# Nanobody mutations against an FHA domain-containing protein from Anaerovibrio

The target is an FHA domain-containing protein from Anaerovibrio.

Target sequence: MAKDAKPVVEDIYAESQITPDEAVLTVLEAADEAMVGRRFAFGQSISIGRGADNDIVIQDGYVSHHHAVVELMNNLYVIQDLGSVNRTYVNGQEINGRQYLQSGDIINIGTVSFQFGR

Starting nanobody, the first reference: QVQLQESGGGLVQAGGSLRLSCAGSGRTFSKRVMAWFRQAPGKEREFVSSIFPDGSVTVYRDSVKGRFTIARDNAANAVYLQMNSLKPEDTAVYYCAAYSGGGGFSYWGQGTQVTVSS

Backbone model:
Amino acid sequence: MAKDAKPVVEDIYAESQITPDEAVLTVLEAADEAMVGRRFAFGQSISIGRGADNDIVIQDGYVSHHHAVVELMNNLYVIQDLGSVNRTYVNGQEINGRQYLQSGDIINIGTVSFQFGR
Amino acid sequence: QVQLQESGGGLVQAGGSLRLSCAGSGRTFSKRVMAWFRQAPGKEREFVSSIFPDGSVTVYRDSVKGRFTIARDNAANAVYLQMNSLKPEDTAVYYCAAYSGGGGFSYWGQGTQVTVSS
Repeated sequence: MAKDAKPVVEDIYAESQITPDEAVLTVLEAADEAMVGRRFAFGQSISIGRGADNDIVIQDGYVSHHHAVVELMNNLYVIQDLGSVNRTYVNGQEINGRQYLQSGDIINIGTVSFQFGR
Repeated sequence: QVQLQESGGGLVQAGGSLRLSCAGSGRTFSKRVMAWFRQAPGKEREFVSSIFPDGSVTVYRDSVKGRFTIARDNAANAVYLQMNSLKPEDTAVYYCAAYSGGGGFSYWGQGTQVTVSS
């Protein structure tokens, strides 16, 4: 399958990947090995929880039905805990409601660890 | 469990290149997400890049995309950071780190100084 690659190689990823409305959560660790390495790309928001109505569904007893959401707010991504039982952690620290994310931040929800990238 | 030692830092002119190496030890080196972080004087440590155990997934902070390349050689228990088109803003102590779960990266090397002159 052919790809439409542009000739300016060193700028292609920088310019084609510079979309202020696109981010990725990458699973670094999970009890379900099938999740490890998965990438969840999103623009405005992505929801995380045990319920089937979430964008990322984690079948993990430590994860609340509607656990957390990551949203684009004023060109910055914010993670928000939605009143979860076992809480949401960023870089090892429990968040209190909301927190801005930077590329490389590690998000822990239940037994799953995500790395945020934009 | 994991011991890490960086090398390859030095003084280089803007626009130049350096290749950092991280020598690792321990039984679990080849099974861990590995990362590079950096810290300039008076600033907080910041994420640079990470790589999955099998090399299949890489993450970069936006400011280094297209200029830096992370790689690993599990047979040699080593991680590398190829840094091209260096800028004075890249001046920092660079640290190799290993993912430990439970909130992020817990194993760190001593660091190697990179100084980019204009």

Structures and outcomes here are all computed, not measured: each verdict on binding comes from a score given to a predicted interface.

## Round 1: V59S, Y99L and G104W

In terms of binding the target, V59S, Y99L and G104W together presumably make the binder far inferior to the reference, which stays unchanged. In the reference, Tyr99 in CDR3 lies against the target's Leu28 and Glu29 and hydrogen-bonds to Glu29 and Ser113. Val59 in CDR2 and Gly104 in CDR3 only graze Gln115 and Ile106. With all three changed, the model finds no placement it trusts. Leucine cannot replace tyrosine's hydrogen bonds, which may contribute, but the round cannot separate the three mutations.

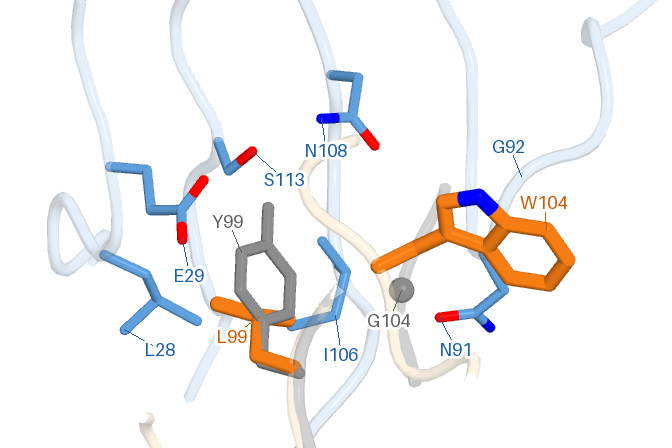
Close-up of Y99L and G104W near the target's Leu28, Glu29, Ile106 and Ser113, with the old side chains gray, the new ones orange and the target's residues blue. Only one of the repeated predictions is pictured each time, with dashes for its possible hydrogen bonds; the description keeps to bonds found in a majority of the models.

## Round 2: Y99V

Variant Y99V: a large loss of predicted affinity, so the reference stays. This time Tyr99 changes alone. Its ring covers the target's Leu28 and Glu29, while its side chain hydrogen-bonds to Glu29 and Ser113. Valine is smaller, has no ring and cannot form side-chain hydrogen bonds, and the predicted complex loses its definition. The likely reason is that this site needs both the tyrosine's bulk and its polar group.

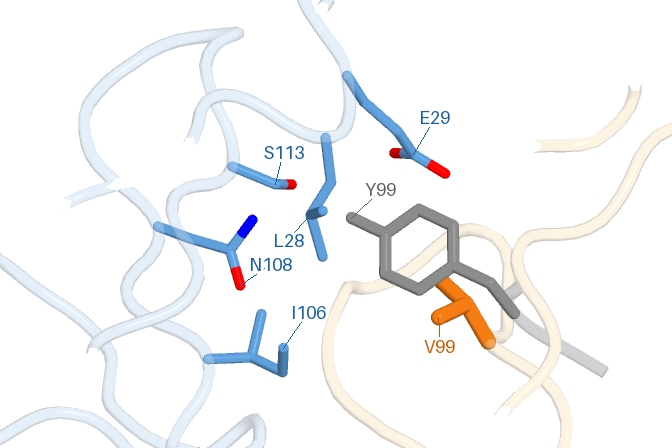
Close-up of Y99V with the target's Leu28, Glu29, Ile106, Asn108 and Ser113.

## Round 3: G101Y

The binder is changed by G101Y, and what follows for predicted binding is impairment, plain but not among the largest. The reference stays. Gly101, in CDR3, touches the target's Glu29 only lightly. Tyr101 rests more fully against that same residue, yet the prediction worsens. More contact is evidently not enough here; a bulky side chain in place of glycine may cost the loop some of its freedom.

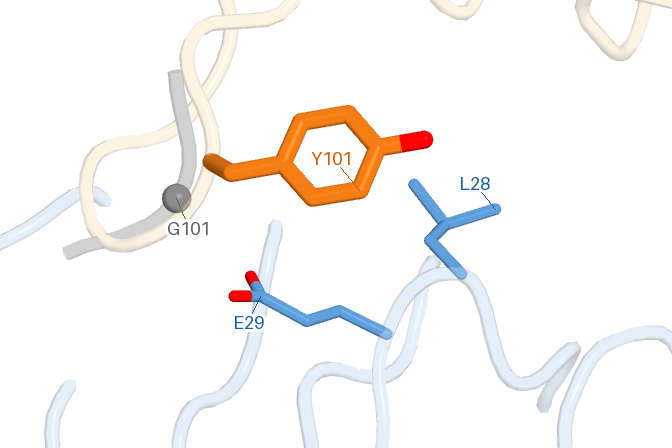
Close-up of G101Y with the target's Leu28 and Glu29.

## Round 4: G102I, G104N and F105Y

Scoring of G102I, G104N and F105Y against the target places the predicted binder far below the reference, which is kept. All three sit in CDR3. In the reference, Phe105 packs against the target's Ile106, Gly104 brushes the same residue, and Gly102 comes near Asn108. Afterwards the model cannot position the binder with confidence. Two glycines gain side chains at once, which may strain the loop, but no single mutation can be blamed.

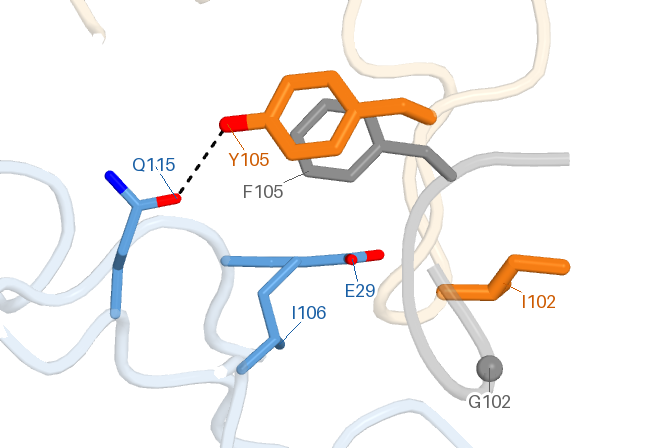
Close-up of G102I and F105Y with the target's Glu29, Ile106 and Gln115.

## Round 5: V33I, V57Y and T58D

With V33I, V57Y and T58D in place, predicted binding falls steeply, and the reference stays. Val33 in CDR1 lightly touches the target's Leu28. In CDR2, Val57 makes slight contact with Thr26, Gly37 and Arg39, and Thr58 with Arg39. The changed binder has no reliable predicted placement. An acid near Arg39 might look attractive on charge alone, but the trio as a whole fails, and its contacts don't say which member is responsible.

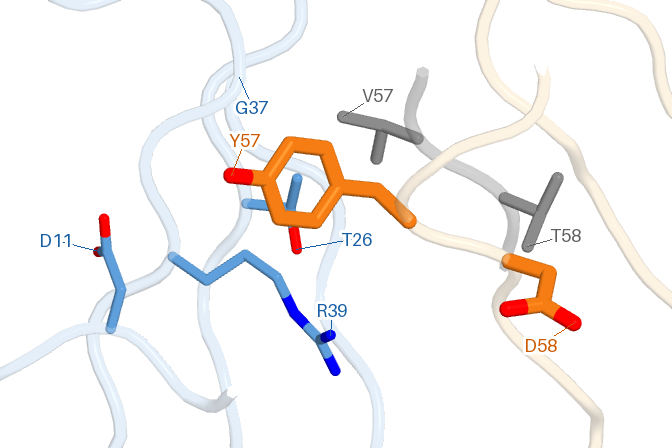
Close-up of V57Y and T58D with the target's Asp11, Thr26, Gly37 and Arg39.

## Round 6: V57Y

The binder with V57Y should bind the target more avidly than the reference, according to the prediction, and it becomes the new reference. Val57 made only light contact from CDR2. Tyr57 packs firmly against the target's Thr26 and Arg39, and the neighboring Ser56 gains a hydrogen bond to Arg39. A larger aromatic side chain probably covers this patch better than valine. In Round 5, then, V57Y alone is unlikely to have been the problem.

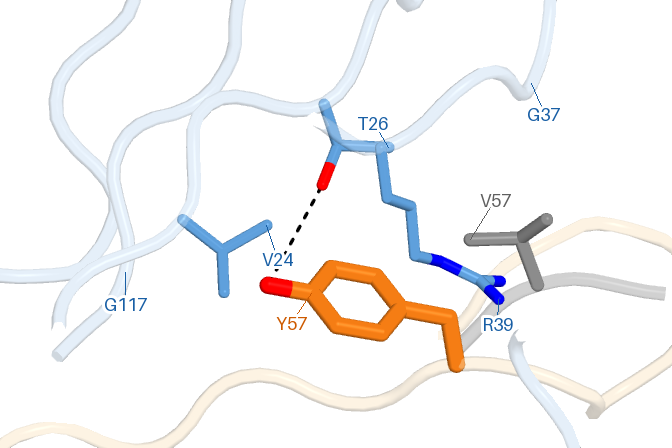
Close-up of V57Y with the target's Val24, Thr26, Gly37, Arg39 and Gly117.

## Round 7: Y57F

In terms of binding the target, Y57F presumably makes the binder far inferior to the reference, so Tyr57 stays. The mutation removes only the tyrosine's hydroxyl. Phe57 still lies on the target's Thr26 and Arg39 and even adds Val24. The contacts therefore don't explain the drop: Tyr57 has no direct hydrogen bond to the target in the model. The result suggests that the hydroxyl matters, without showing how.

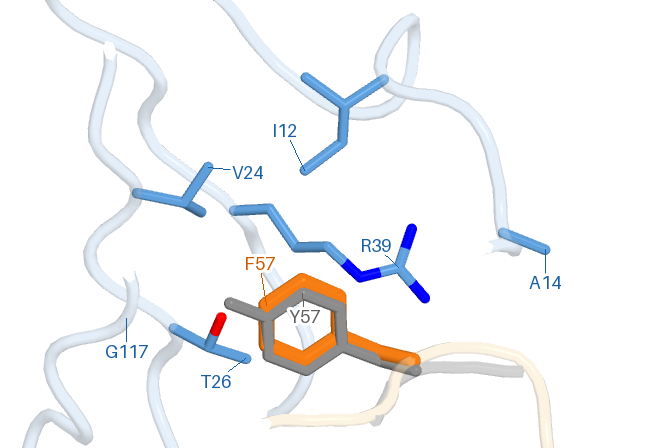
Close-up of Y57F with the target's Val24, Thr26, Arg39 and Gly117 among the residues drawn.

## Round 8: F105I

Variant F105I: a large loss of predicted affinity, and the reference is retained. Phe105, near the end of CDR3, packs its ring against the target's Ile106. Isoleucine is also hydrophobic, but it is smaller and not aromatic, and the predicted pose becomes unreliable. Greasiness alone seems insufficient; the ring's broad face probably matters at this position.

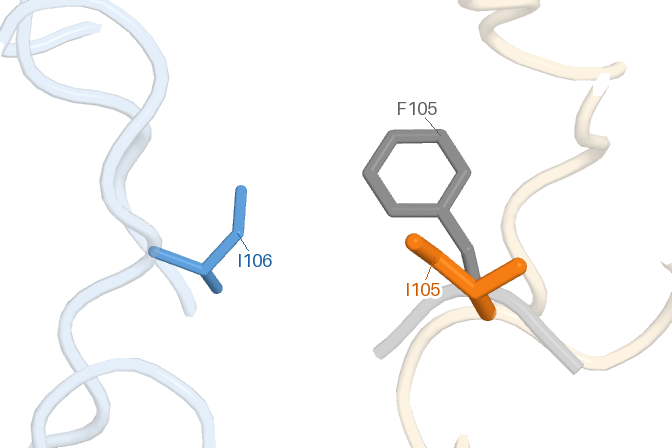
Close-up of F105I beside the target's Ile106, with the variant laid onto the earlier design's pose.

## Round 9: Y99L, G101S and G103P

The binder is changed by Y99L, G101S and G103P, and what follows is a severe predicted impairment. The reference stays. Tyr99 packs on the target's Leu28 and hydrogen-bonds to Glu29 and Ser113. Gly101 sits lightly by Glu29, and Gly103 lies close to Glu29, Ile106, Asn108 and Ser113. None of these contacts survives in a trustworthy pose. Losing the tyrosine's polar group and stiffening the loop with proline could each contribute, but the round does not divide the blame.

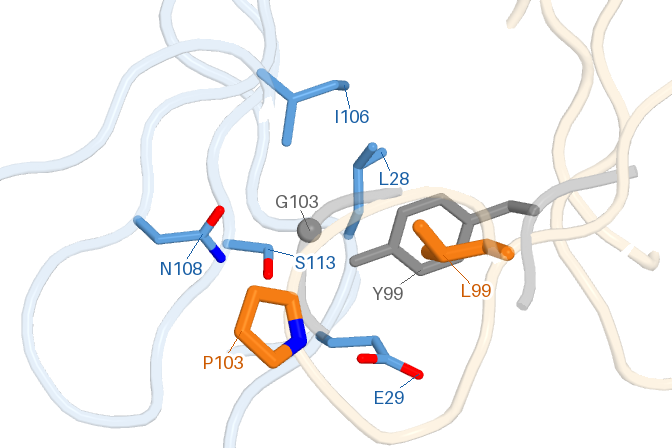
Close-up of Y99L and G103P with the target's Leu28, Glu29, Ile106, Asn108 and Ser113.

## Round 10: Y57D

Scoring of Y57D against the target places it far below the reference by prediction, so Tyr57 remains. In CDR2, the tyrosine covers the target's Thr26 and Arg39. Aspartate is much smaller and has no ring, and the model loses its confident placement. Its negative charge could in principle attract Arg39, but that apparently does not make up for the lost aromatic surface.

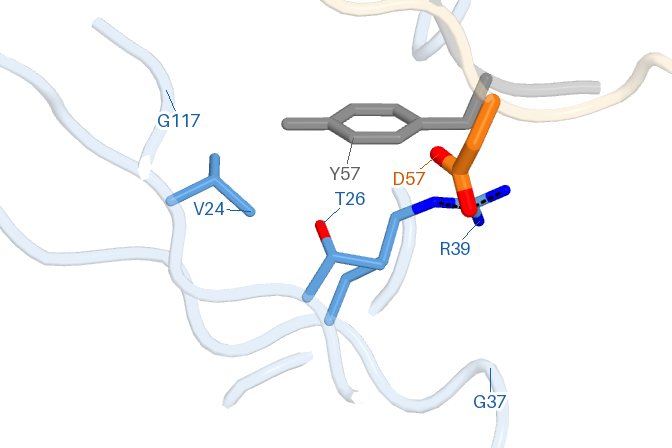
Close-up of Y57D with the target's Val24, Thr26, Gly37, Arg39 and Gly117.

## Round 11: G103T

With G103T in place, predicted binding rises, and this binder becomes the new reference. Gly103 in CDR3 had only loose contacts with the target's Glu29, Ile106, Asn108 and Ser113. Thr103 packs on Gly92, and the backbone of neighboring Gly102 gains hydrogen bonds to Asn108 and Ser113. A small side chain may help hold the loop in a shape that suits these contacts.

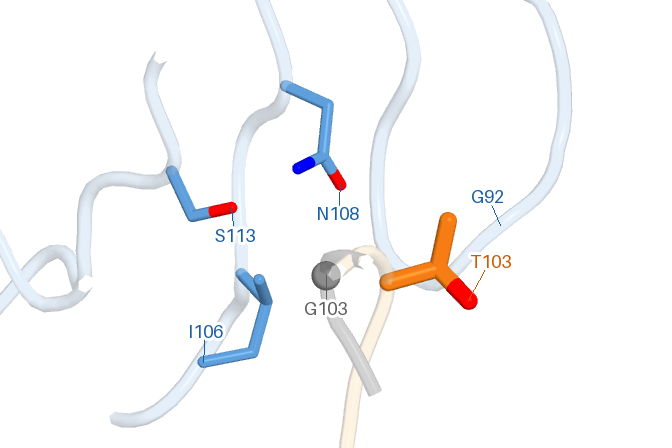
Close-up of G103T with the target's Gly92, Ile106, Asn108 and Ser113.

## Round 12: G102R, G104F and F105Y

The binder with G102R, G104F and F105Y should bind the target more avidly than the reference, on the model's evidence, and the trio is carried forward as the new reference. Arg102 keeps a backbone hydrogen bond to the target's Glu29, but those to Asn108 and Ser113 go. Phe104 packs on Asn91, where Gly104 had only skimmed Ile106. Tyr105 packs on Ile106 and hydrogen-bonds to Gln115, and Tyr99 also reaches Ile106. Ser56 loses its bond to Arg39. The added aromatic and polar contacts plausibly outweigh these losses, though the gain belongs to the trio as a whole.

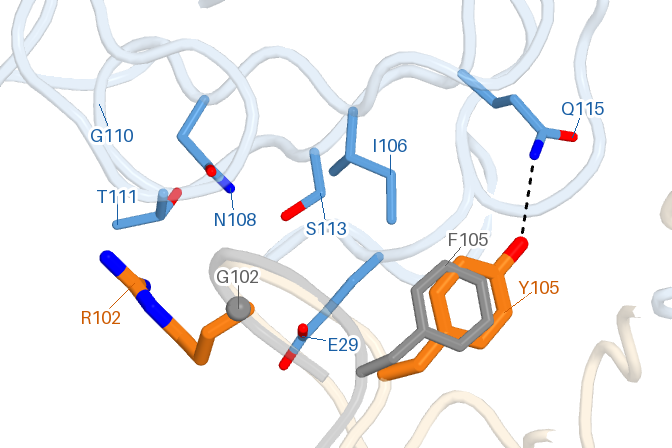
Close-up of G102R and F105Y with the target's Glu29, Ile106, Asn108, Ser113 and Gln115 among the residues drawn.

## Round 13: S50R

In terms of binding the target, S50R presumably makes the binder far inferior to the reference, which stays. Ser50, in CDR2, is small and hydrogen-bonds to the target's Gln115. Arginine can also form hydrogen bonds, but it is much larger and positively charged, and no dependable pose results. Size is the likeliest obstacle, if the space around the serine is tight.

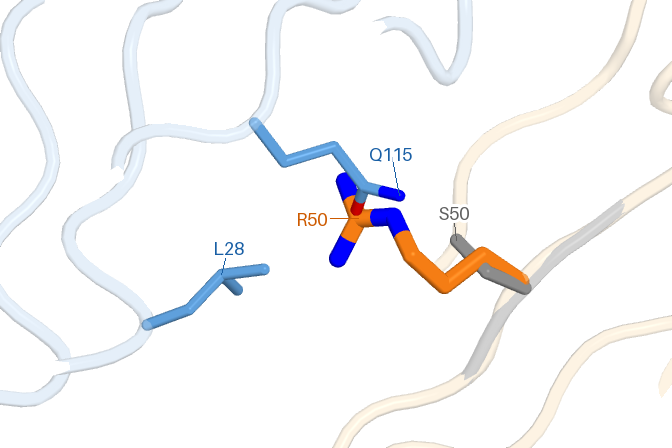
Close-up of S50R with the target's Leu28 and Gln115, with the variant laid onto the earlier design's pose.

## Round 14: F104I

Variant F104I: a plain loss of predicted affinity, so Phe104 stays. The phenylalanine packs on the target's Asn91 from CDR3, whereas Ile104 holds no lasting contact. Tyr99 also loses its hydrogen bond to Ser113, and Tyr105 its bond to Gln115. Val59 now packs on Gln115, and Thr103 gains contact with Asn91 and a hydrogen bond to the backbone of Gly92, but these gains do not compensate. The flat aromatic ring probably suits this spot better than a branched aliphatic chain.

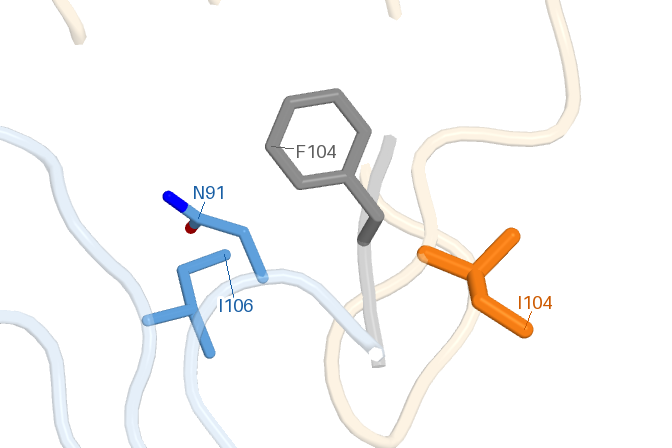
Close-up of F104I with the target's Asn91 and Ile106.

## Round 15: F52M, G101S and T103S

The binder is changed by F52M, G101S and T103S, with no clear net effect on predicted binding; the reference stays. Met52 in CDR2 keeps the target's Thr26 and Leu28 but drops Gly37. Ser101 still only grazes Glu29. Ser103 contacts Asn91 and Ile106 and hydrogen-bonds to Asn108. Elsewhere, Tyr57 gains Val24 and Val59 gains Gln115, while Phe104 leaves Asn91 and Tyr99 and Tyr105 lose their bonds to Ser113 and Gln115. Gains and losses seem to offset each other.

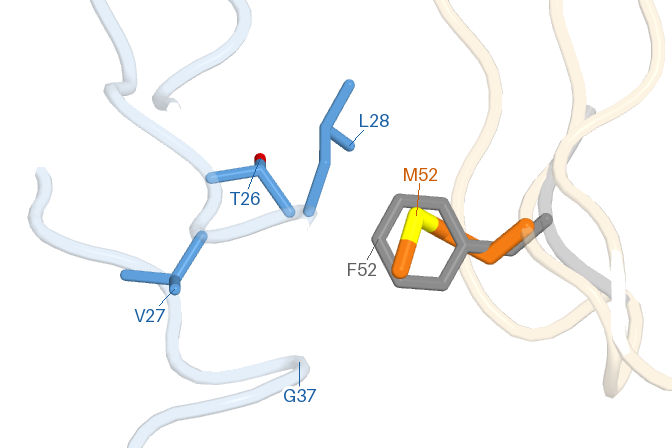
Close-up of F52M with the target's Thr26, Val27, Leu28 and Gly37.

## Round 16: D54V

Scoring of D54V against the target places it far below the reference by prediction, and the reference is kept. Asp54, in CDR2, has no steady contact with the target, and neither does Val54. What changes is nearby: Phe52 loses Gly37 and Tyr57 loses Thr26. Swapping a charged residue for a hydrophobic one may disturb the loop, but these modest losses don't fully account for so large a drop.

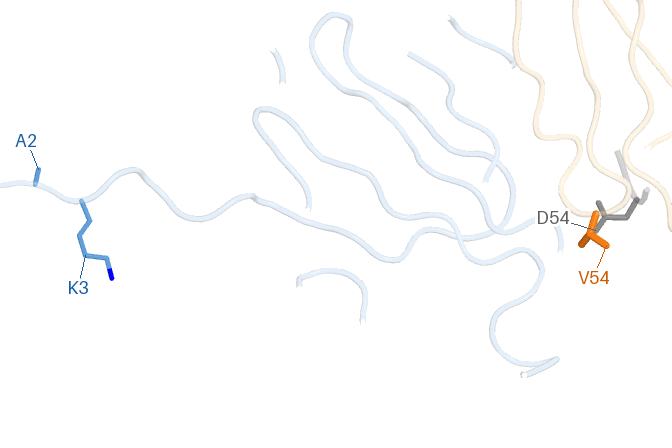
Close-up of D54V with the target's Ala2 and Lys3.

## The design that stands

The best design overall is the reference set in Round 12. It carries V57Y, G102R, G103T, G104F and F105Y, and is predicted to bind far better than the starting nanobody, through a confidently modelled interface.

Final sequence: QVQLQESGGGLVQAGGSLRLSCAGSGRTFSKRVMAWFRQAPGKEREFVSSIFPDGSYTVYRDSVKGRFTIARDNAANAVYLQMNSLKPEDTAVYYCAAYSGRTFYSYWGQGTQVTVSS

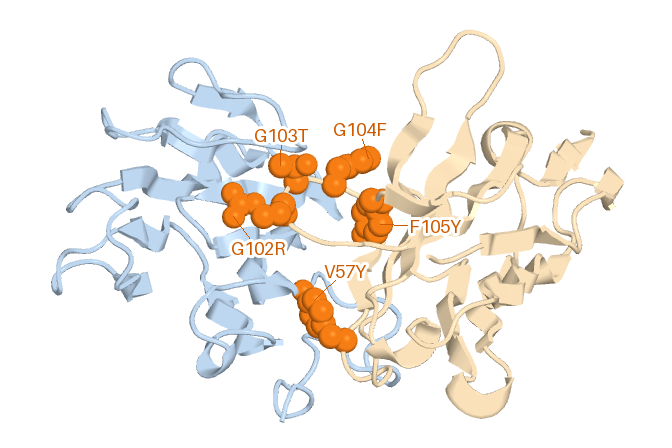
The whole final complex, with the target pale blue, the binder pale orange and the side chains that differ from the start shown as orange spheres.

## What this target wants from a binder

The predictions favor a binder whose CDR2 and CDR3 share the work. In CDR2, position 57 wants tyrosine: valine does less, and phenylalanine and aspartate do far worse. Position 50 favors a small polar residue beside the target's Gln115, not a large charged one. Phe52 covers Thr26, Leu28 and Gly37; methionine is tested there only within a trio that comes out level. Asp54 is worth keeping even though it does not touch the target.

In CDR3, Tyr99 is central, offering a ring to Leu28 and Ile106 and a hydrogen bond to Ser113. Valine fails there alone, and leucine fails in both combinations tried. Position 105 wants an aromatic residue against Ile106; tyrosine can add a bond to Gln115, though its benefit is never isolated. Phenylalanine at 104 is favored over isoleucine. Threonine at 103 improves on glycine, and serine may serve. Arginine at 102 is supported only as part of its trio.

The main things to avoid are a bulky residue at 101, aliphatic replacements for the key aromatics, and judging a mutation by added contact alone. Framework residues Phe47 and Lys65 also touch the target, but no round tests them.